# Mutating a minibinder against RecX

The target is regulatory protein RecX from Muribaculaceae.

Target sequence: MTKKEFEERTGYTIPEDRYKEIEAMYLEAGEGIDKDAFCKDFKHHSDSVLLYRYYQQSTNLKEKLDDLRAERLETARLLIKEAADIDSATLRNQAIKLLGHKTYLREKIKLGIEFDAYDYELVTEFL

Starting minibinder sequence: MSEIQRRLAAVLERYFDYIDSGDEDPEVDRRLKRQLRRLVREAIREYEEREAREDREARRRFGQ

All structures and outcomes described here are computed predictions, not measurements.

## Trial 1: L12M

Relative to the starting design, is the L12M variant a tighter or a looser binder? It is predicted to be much looser.

L12, on the binder's first helix, rests against target L105, F115 and V123. With methionine there, the binder cannot be placed reliably on the target. Both side chains are hydrophobic, so this patch may prefer the branched shape of leucine. The starting sequence remains the working design.

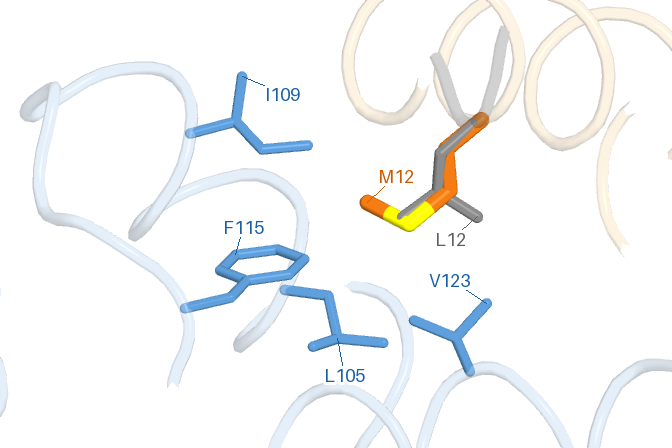
L12M is shown with the old side chain in gray, the new one in orange, and target L105, I109, F115 and V123 in blue. Dashes in these pictures mark polar contacts in a single prediction; only those that persist from model to model count as bonds in the text.

## Trial 2: L8K

Say we put L8K into the binder: gain, loss, or no real change in binding? The prediction is a large loss.

L8, also on the first helix, lies against the rings of target F115 and Y120. The lysine variant has no dependable bound arrangement, possibly because a positive charge is costly to bury here. The mutation is dropped.

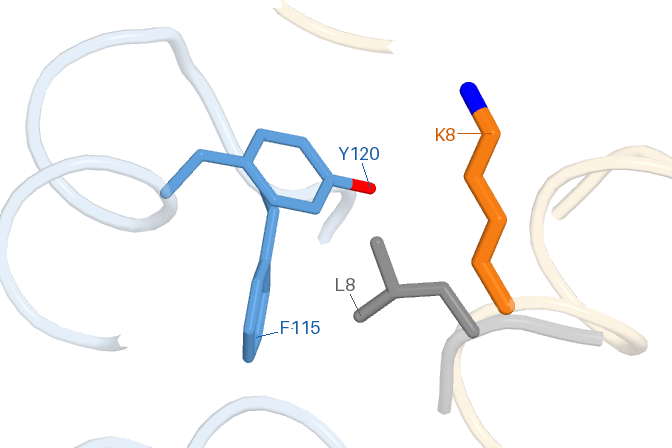
L8K is shown beside target F115 and Y120.

## Trial 3: F16W, I19M, R37F and V40E

How do F16W, I19M, R37F and V40E together alter the interaction? It is predicted to be greatly diminished.

W16 keeps the phenylalanine's packing and reaches target I109, but loses a backbone hydrogen bond to target R106. M19 makes no lasting contact, and F37 only grazes target L127. E40 gains hydrogen bonds to target T124, while binder Q5, L8 and E13 each lose an interaction. No single mutation can be blamed, and none is kept.

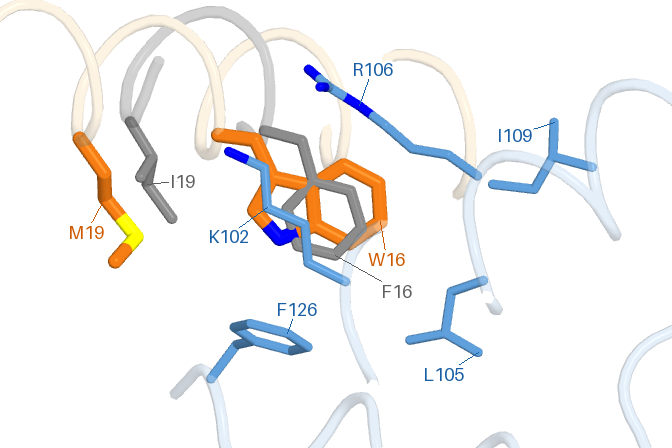
F16W and I19M are shown with target K102, L105, R106, I109 and F126.

## Trial 4: L12Q, F16Y, L36Q and I44Q

Is the combination of L12Q, F16Y, L36Q and I44Q neutral for binding? No, it is computed to be highly detrimental.

Binder L12 and F16 cover the surface around target L105, while L36 and I44, on the second helix, meet target L127 and Y120, respectively. Every replacement adds a polar group, and no convincing complex emerges. Weaker hydrophobic packing is a plausible cause, and the set is discarded.

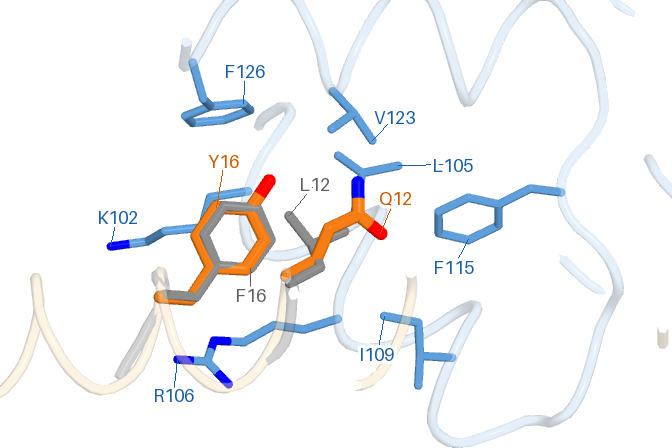
F16Y and L12Q are overlaid on the earlier pose, near target residues including L105, F115, V123 and F126.

## Trial 5: Q5N, F16L, I19V and R37K

Does the variant with Q5N, F16L, I19V and R37K improve binding? No, it is a large predicted regression.

L16 no longer reaches target L105, and V19 loses a faint touch on target K102. K37 still meets target L127, and N5 gains hydrogen bonds to target Y120 and the F115 backbone. Losing the ring at binder position 16 may outweigh the gains, though this trial does not isolate it. The working design stands.

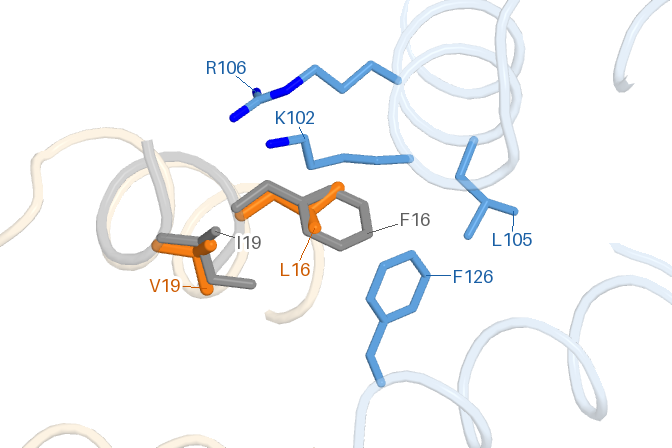
F16L and I19V are shown with target K102, L105, R106 and F126.

## Trial 6: K33R

Is the K33R variant a tighter or a looser binder than the working design? Neither; predicted affinity is about the same.

On the second helix, either positively charged side chain leans on target L127. Arginine adds a hydrogen bond to that residue's backbone, but a bond at the very end of the target chain may be too exposed to water to add much. K33 stays.

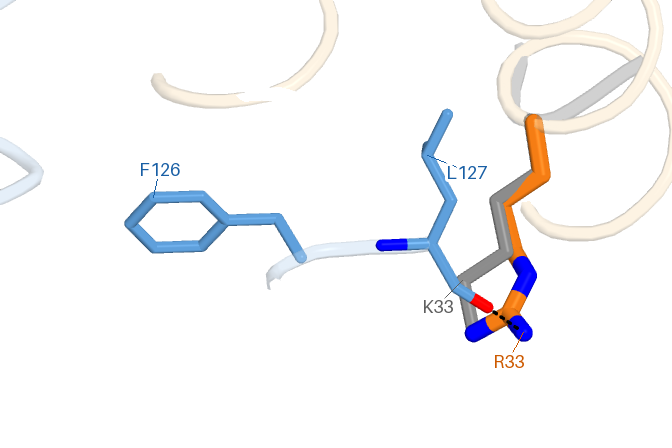
K33R is shown beside target F126 and L127.

## Trial 7: L8A

Suppose the binder carries L8A: gain, loss, or no real change? No real change in binding is predicted.

Alanine gives up the leucine's contacts with target F115 and Y120. Meanwhile, binder L36 picks up target V123, and binder V40 picks up target Y120, which may compensate. Leucine appears dispensable here, but with no clear benefit, L8A is not adopted.

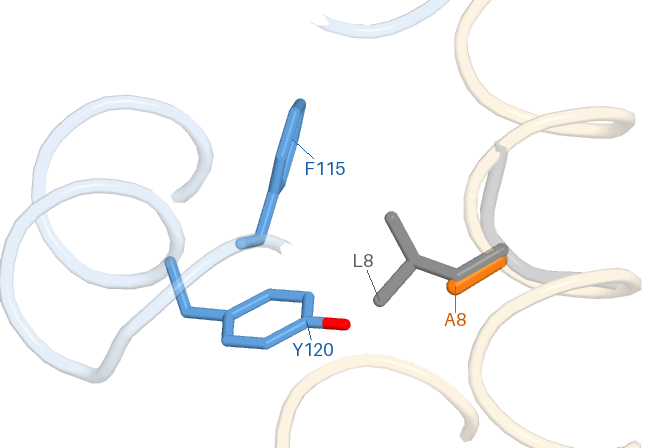
L8A is shown beside target F115 and Y120.

## Trial 8: A9Q

How does A9Q alter the interaction with the target? The modelled interaction is enhanced.

A9, on the first helix, contacts target I109. The longer glutamine keeps that contact and extends to target F115. Binder Q5 also settles against F115 and hydrogen-bonds to its backbone. Fuller coverage of this target loop probably explains the gain, and A9Q enters the working design.

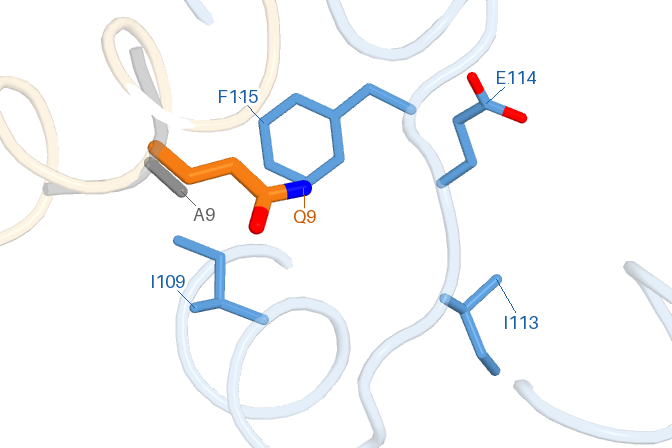
A9Q is shown with target I109, I113, E114 and F115.

## Trial 9: I44A

Is I44A a neutral change as far as binding goes? Yes, it is predicted to be about neutral.

Binder I44 rests on target Y120, which alanine scarcely reaches. Binder L8 also loses contact with target F115. These contacts seem to contribute little, but removing them brings no advantage, so I44 stays.

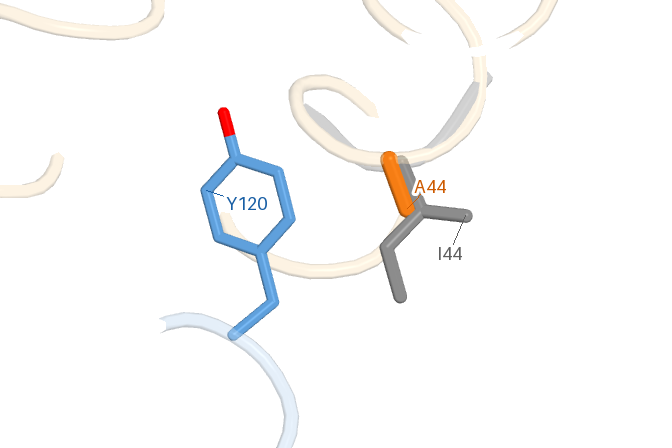
I44A is shown beside target Y120.

## Trial 10: R56G

Does R56G improve binding to the target? No; predicted binding is neither better nor worse.

Position 56 lies far along the binder's second helix, where neither residue holds a contact with the target. Glycine tends to destabilize helices, but any such effect does not seem to reach the interface. The mutation is left out.

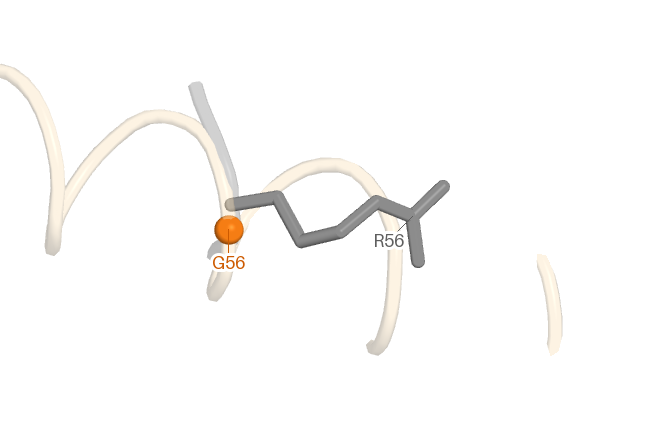
R56G is shown with no target residue close enough to draw.

## Trial 11: L8I, E13D, D20F and L36F

With L8I, E13D, D20F and L36F, is the binder tighter or looser? It is expected to be far looser.

No trustworthy bound structure is obtained. D20F removes the negative charge that forms salt bridges with target K102 and R106, making it a reasonable suspect. However, the other mutations alter side chains facing target I109, F115, Y120 and L127, so the cause stays open. None is carried forward.

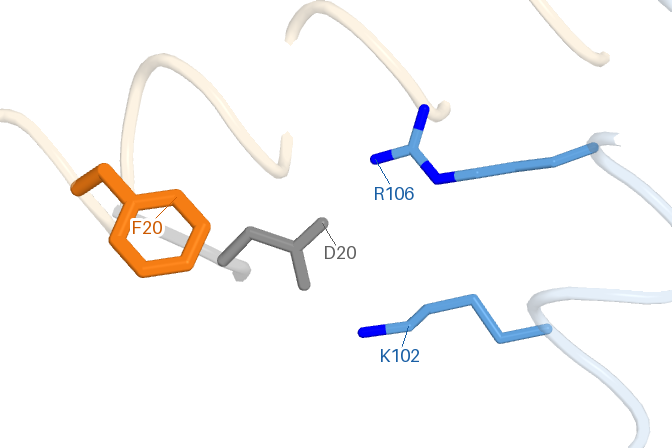
D20F is overlaid on the earlier pose beside target K102 and R106.

## Trial 12: E13A

Say we introduce E13A: gain, loss, or no real change in binding? The computed result is no real change.

In the working design, E13 on the first helix lies against target I109, whereas alanine only brushes target R106 and I109. Binder L12 takes up contact with I109, perhaps filling the gap, while binder L8 slips off target F115. E13 is retained.

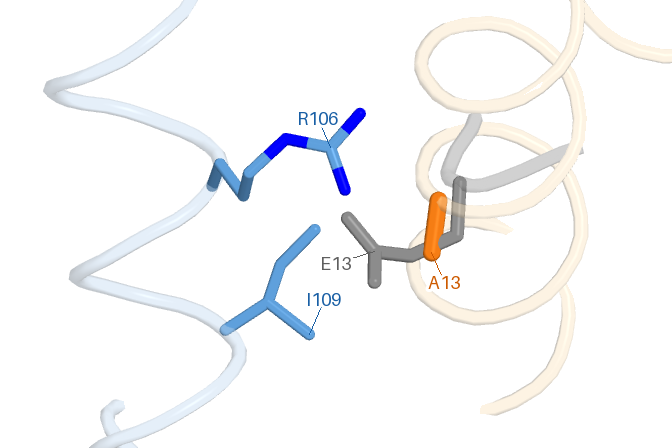
E13A is shown beside target R106 and I109.

## Trial 13: I19L

What does I19L do to the interaction? It leaves the predicted interaction essentially unaltered.

Binder I19 only skims target K102, and leucine skims target K102 and F126. This first-helix position seems too peripheral for a swap between similar hydrophobic side chains to matter. The working design keeps I19.

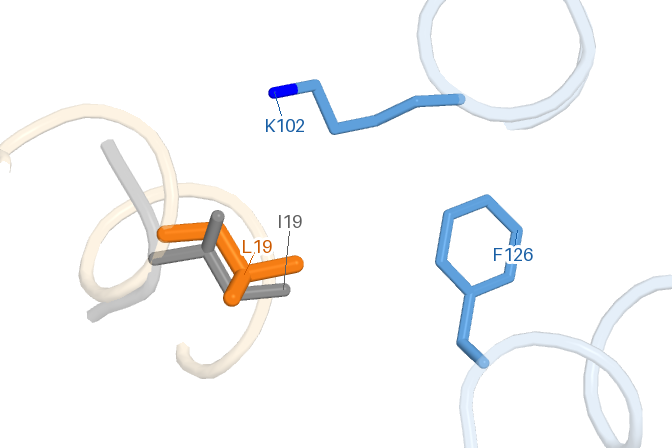
I19L is shown beside target K102 and F126.

## Trial 14: F16Y

Is F16Y on its own neutral for binding? No, it is predicted to be severely detrimental.

Binder F16 nestles among target K102, L105, R106 and F126. Tyrosine adds only a hydroxyl group, yet the binder's placement becomes uncertain. The site probably lacks either room or a hydrogen-bond partner for that polar tip, and the mutation is rejected.

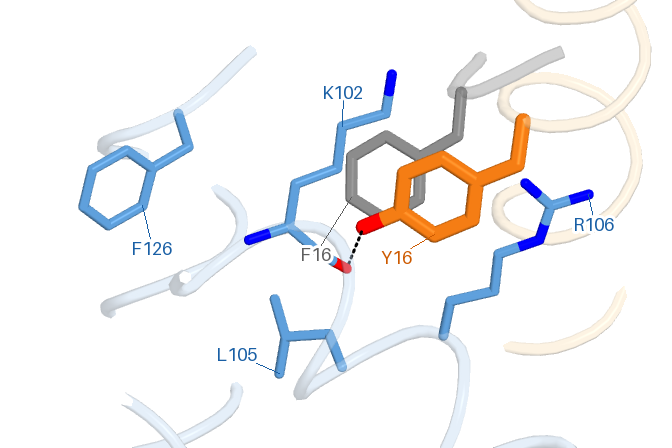
F16Y is shown with target K102, L105, R106 and F126.

## Trial 15: M1D, Q5A, F16M and R37L

Do M1D, Q5A, F16M and R37L together improve binding? No, they bring a steep predicted regression.

The variant finds no well-defined position on the target. M1D puts a negative charge where the binder's first residue meets the acidic target E114, and F16M removes an aromatic ring. Q5A and R37L remove side chains that hydrogen-bond to target Y120 and the backbones of F115 and L127. Their effects cannot be separated, and all are dropped.

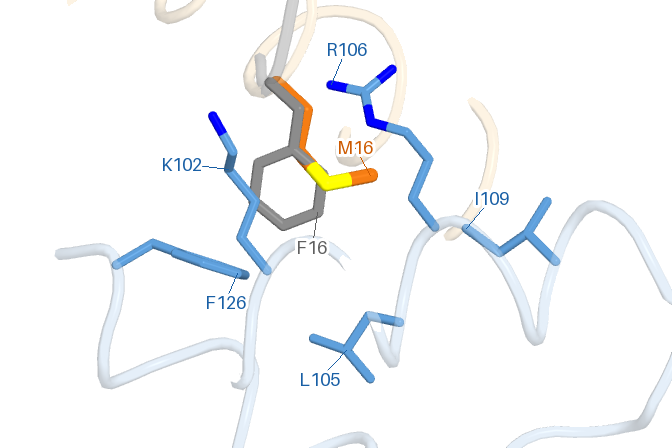
F16M is shown with target K102, L105, R106, I109 and F126.

## Trial 16: F16A

Compared with the working design, is the F16A variant tighter or looser? Its modelled binding is much looser.

No credible complex is obtained. A methyl group presumably cannot fill the space that the ring occupies among target K102, L105, R106 and F126. Together with F16Y, this suggests that the site needs both bulk and a nonpolar tip. F16 stays.

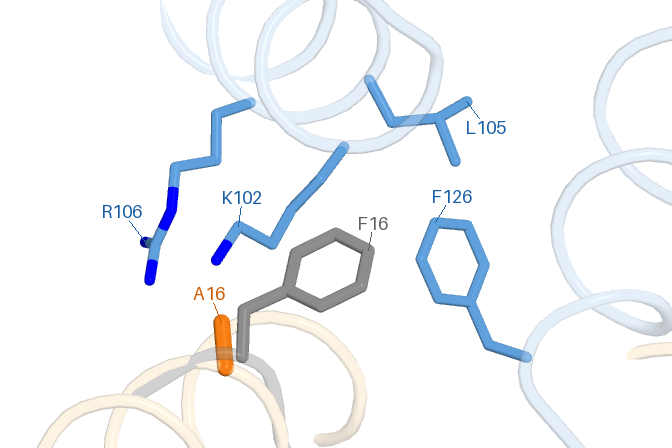
F16A is overlaid on the earlier pose with target K102, L105, R106 and F126.

## Trial 17: Q5A, L8H, E13D and V40T

Say we combine Q5A, L8H, E13D and V40T: gain, loss, or no real change in binding? A gain is predicted.

H8 keeps the leucine's contacts with target F115 and Y120 and adds V123; its flat, often uncharged ring may suit these aromatic neighbors. D13 trades packing on target I109 for a salt bridge with target R106, and T40 shifts from target V123 to L127. A5 gives up the glutamine's packing and hydrogen bonds.

Elsewhere, binder L12 moves from target L105 to I109, and binder Y47 gains target Y120. Binder F16 loses its backbone hydrogen bond, and binder K33 leaves target L127. No one mutation can take the credit, and all four join the working design.

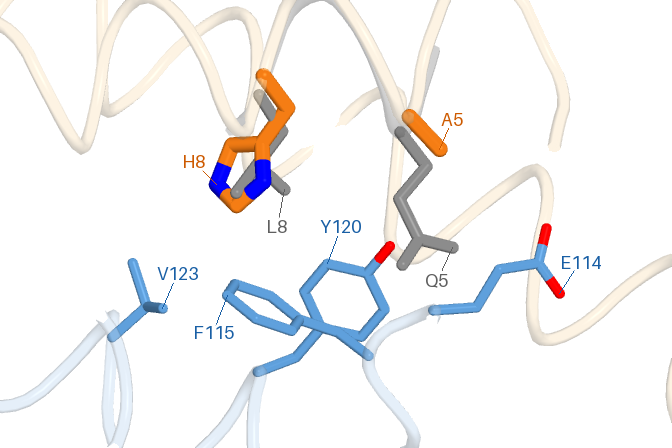
L8H and Q5A are shown with target E114, F115, Y120 and V123.

## Trial 18: A43L

How does A43L change the interaction? It is predicted to be sharply diminished.

A43, on the binder's second helix, sits against target Y120. With leucine, the bound arrangement can no longer be established, possibly because the larger side chain crowds the tyrosine and holds the helix away. A43 is kept.

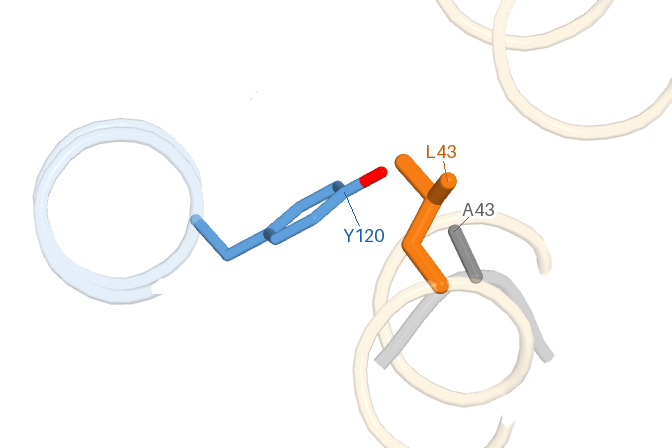
A43L is overlaid on the earlier pose beside target Y120.

## What RecX wants from a binder

The best design overall carries Q5A, L8H, A9Q, E13D and V40T. It is predicted to bind better than the starting design, and its interface is modelled with confidence.

Final sequence: MSEIARRHQAVLDRYFDYIDSGDEDPEVDRRLKRQLRRLTREAIREYEEREAREDREARRRFGQ

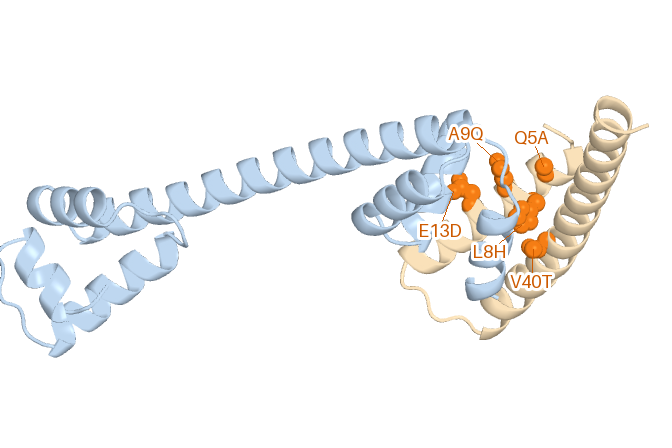
The whole final complex is shown with the target in pale blue, the binder in pale orange, and side chains that differ from the start as orange spheres.

The predictions favor a hydrophobic center on the binder's first helix: phenylalanine at 16, among target K102, L105, R106 and F126, and leucine at 12, against target I109, F115 and V123. Glutamine at 9 extends this surface onto the target loop, hydrogen-bonding to the I113 backbone in the final design. Position 8 accepts leucine, alanine or, alongside other mutations, histidine.

Complementary charges border this center. Binder D13, D17 and D20 pair with target R106, D20 also with target K102, and binder R50 with target E114, although no trial establishes the worth of any one salt bridge. The second helix covers target Y120 and L127, with a small side chain favored at binder position 43. Binder positions 13, 19, 33, 44 and 56 tolerate the single mutations tried.

The predictions argue against lysine at 8, methionine at 12, leucine at 43 and replacing F16: every variant without that phenylalanine is expected to bind far more weakly.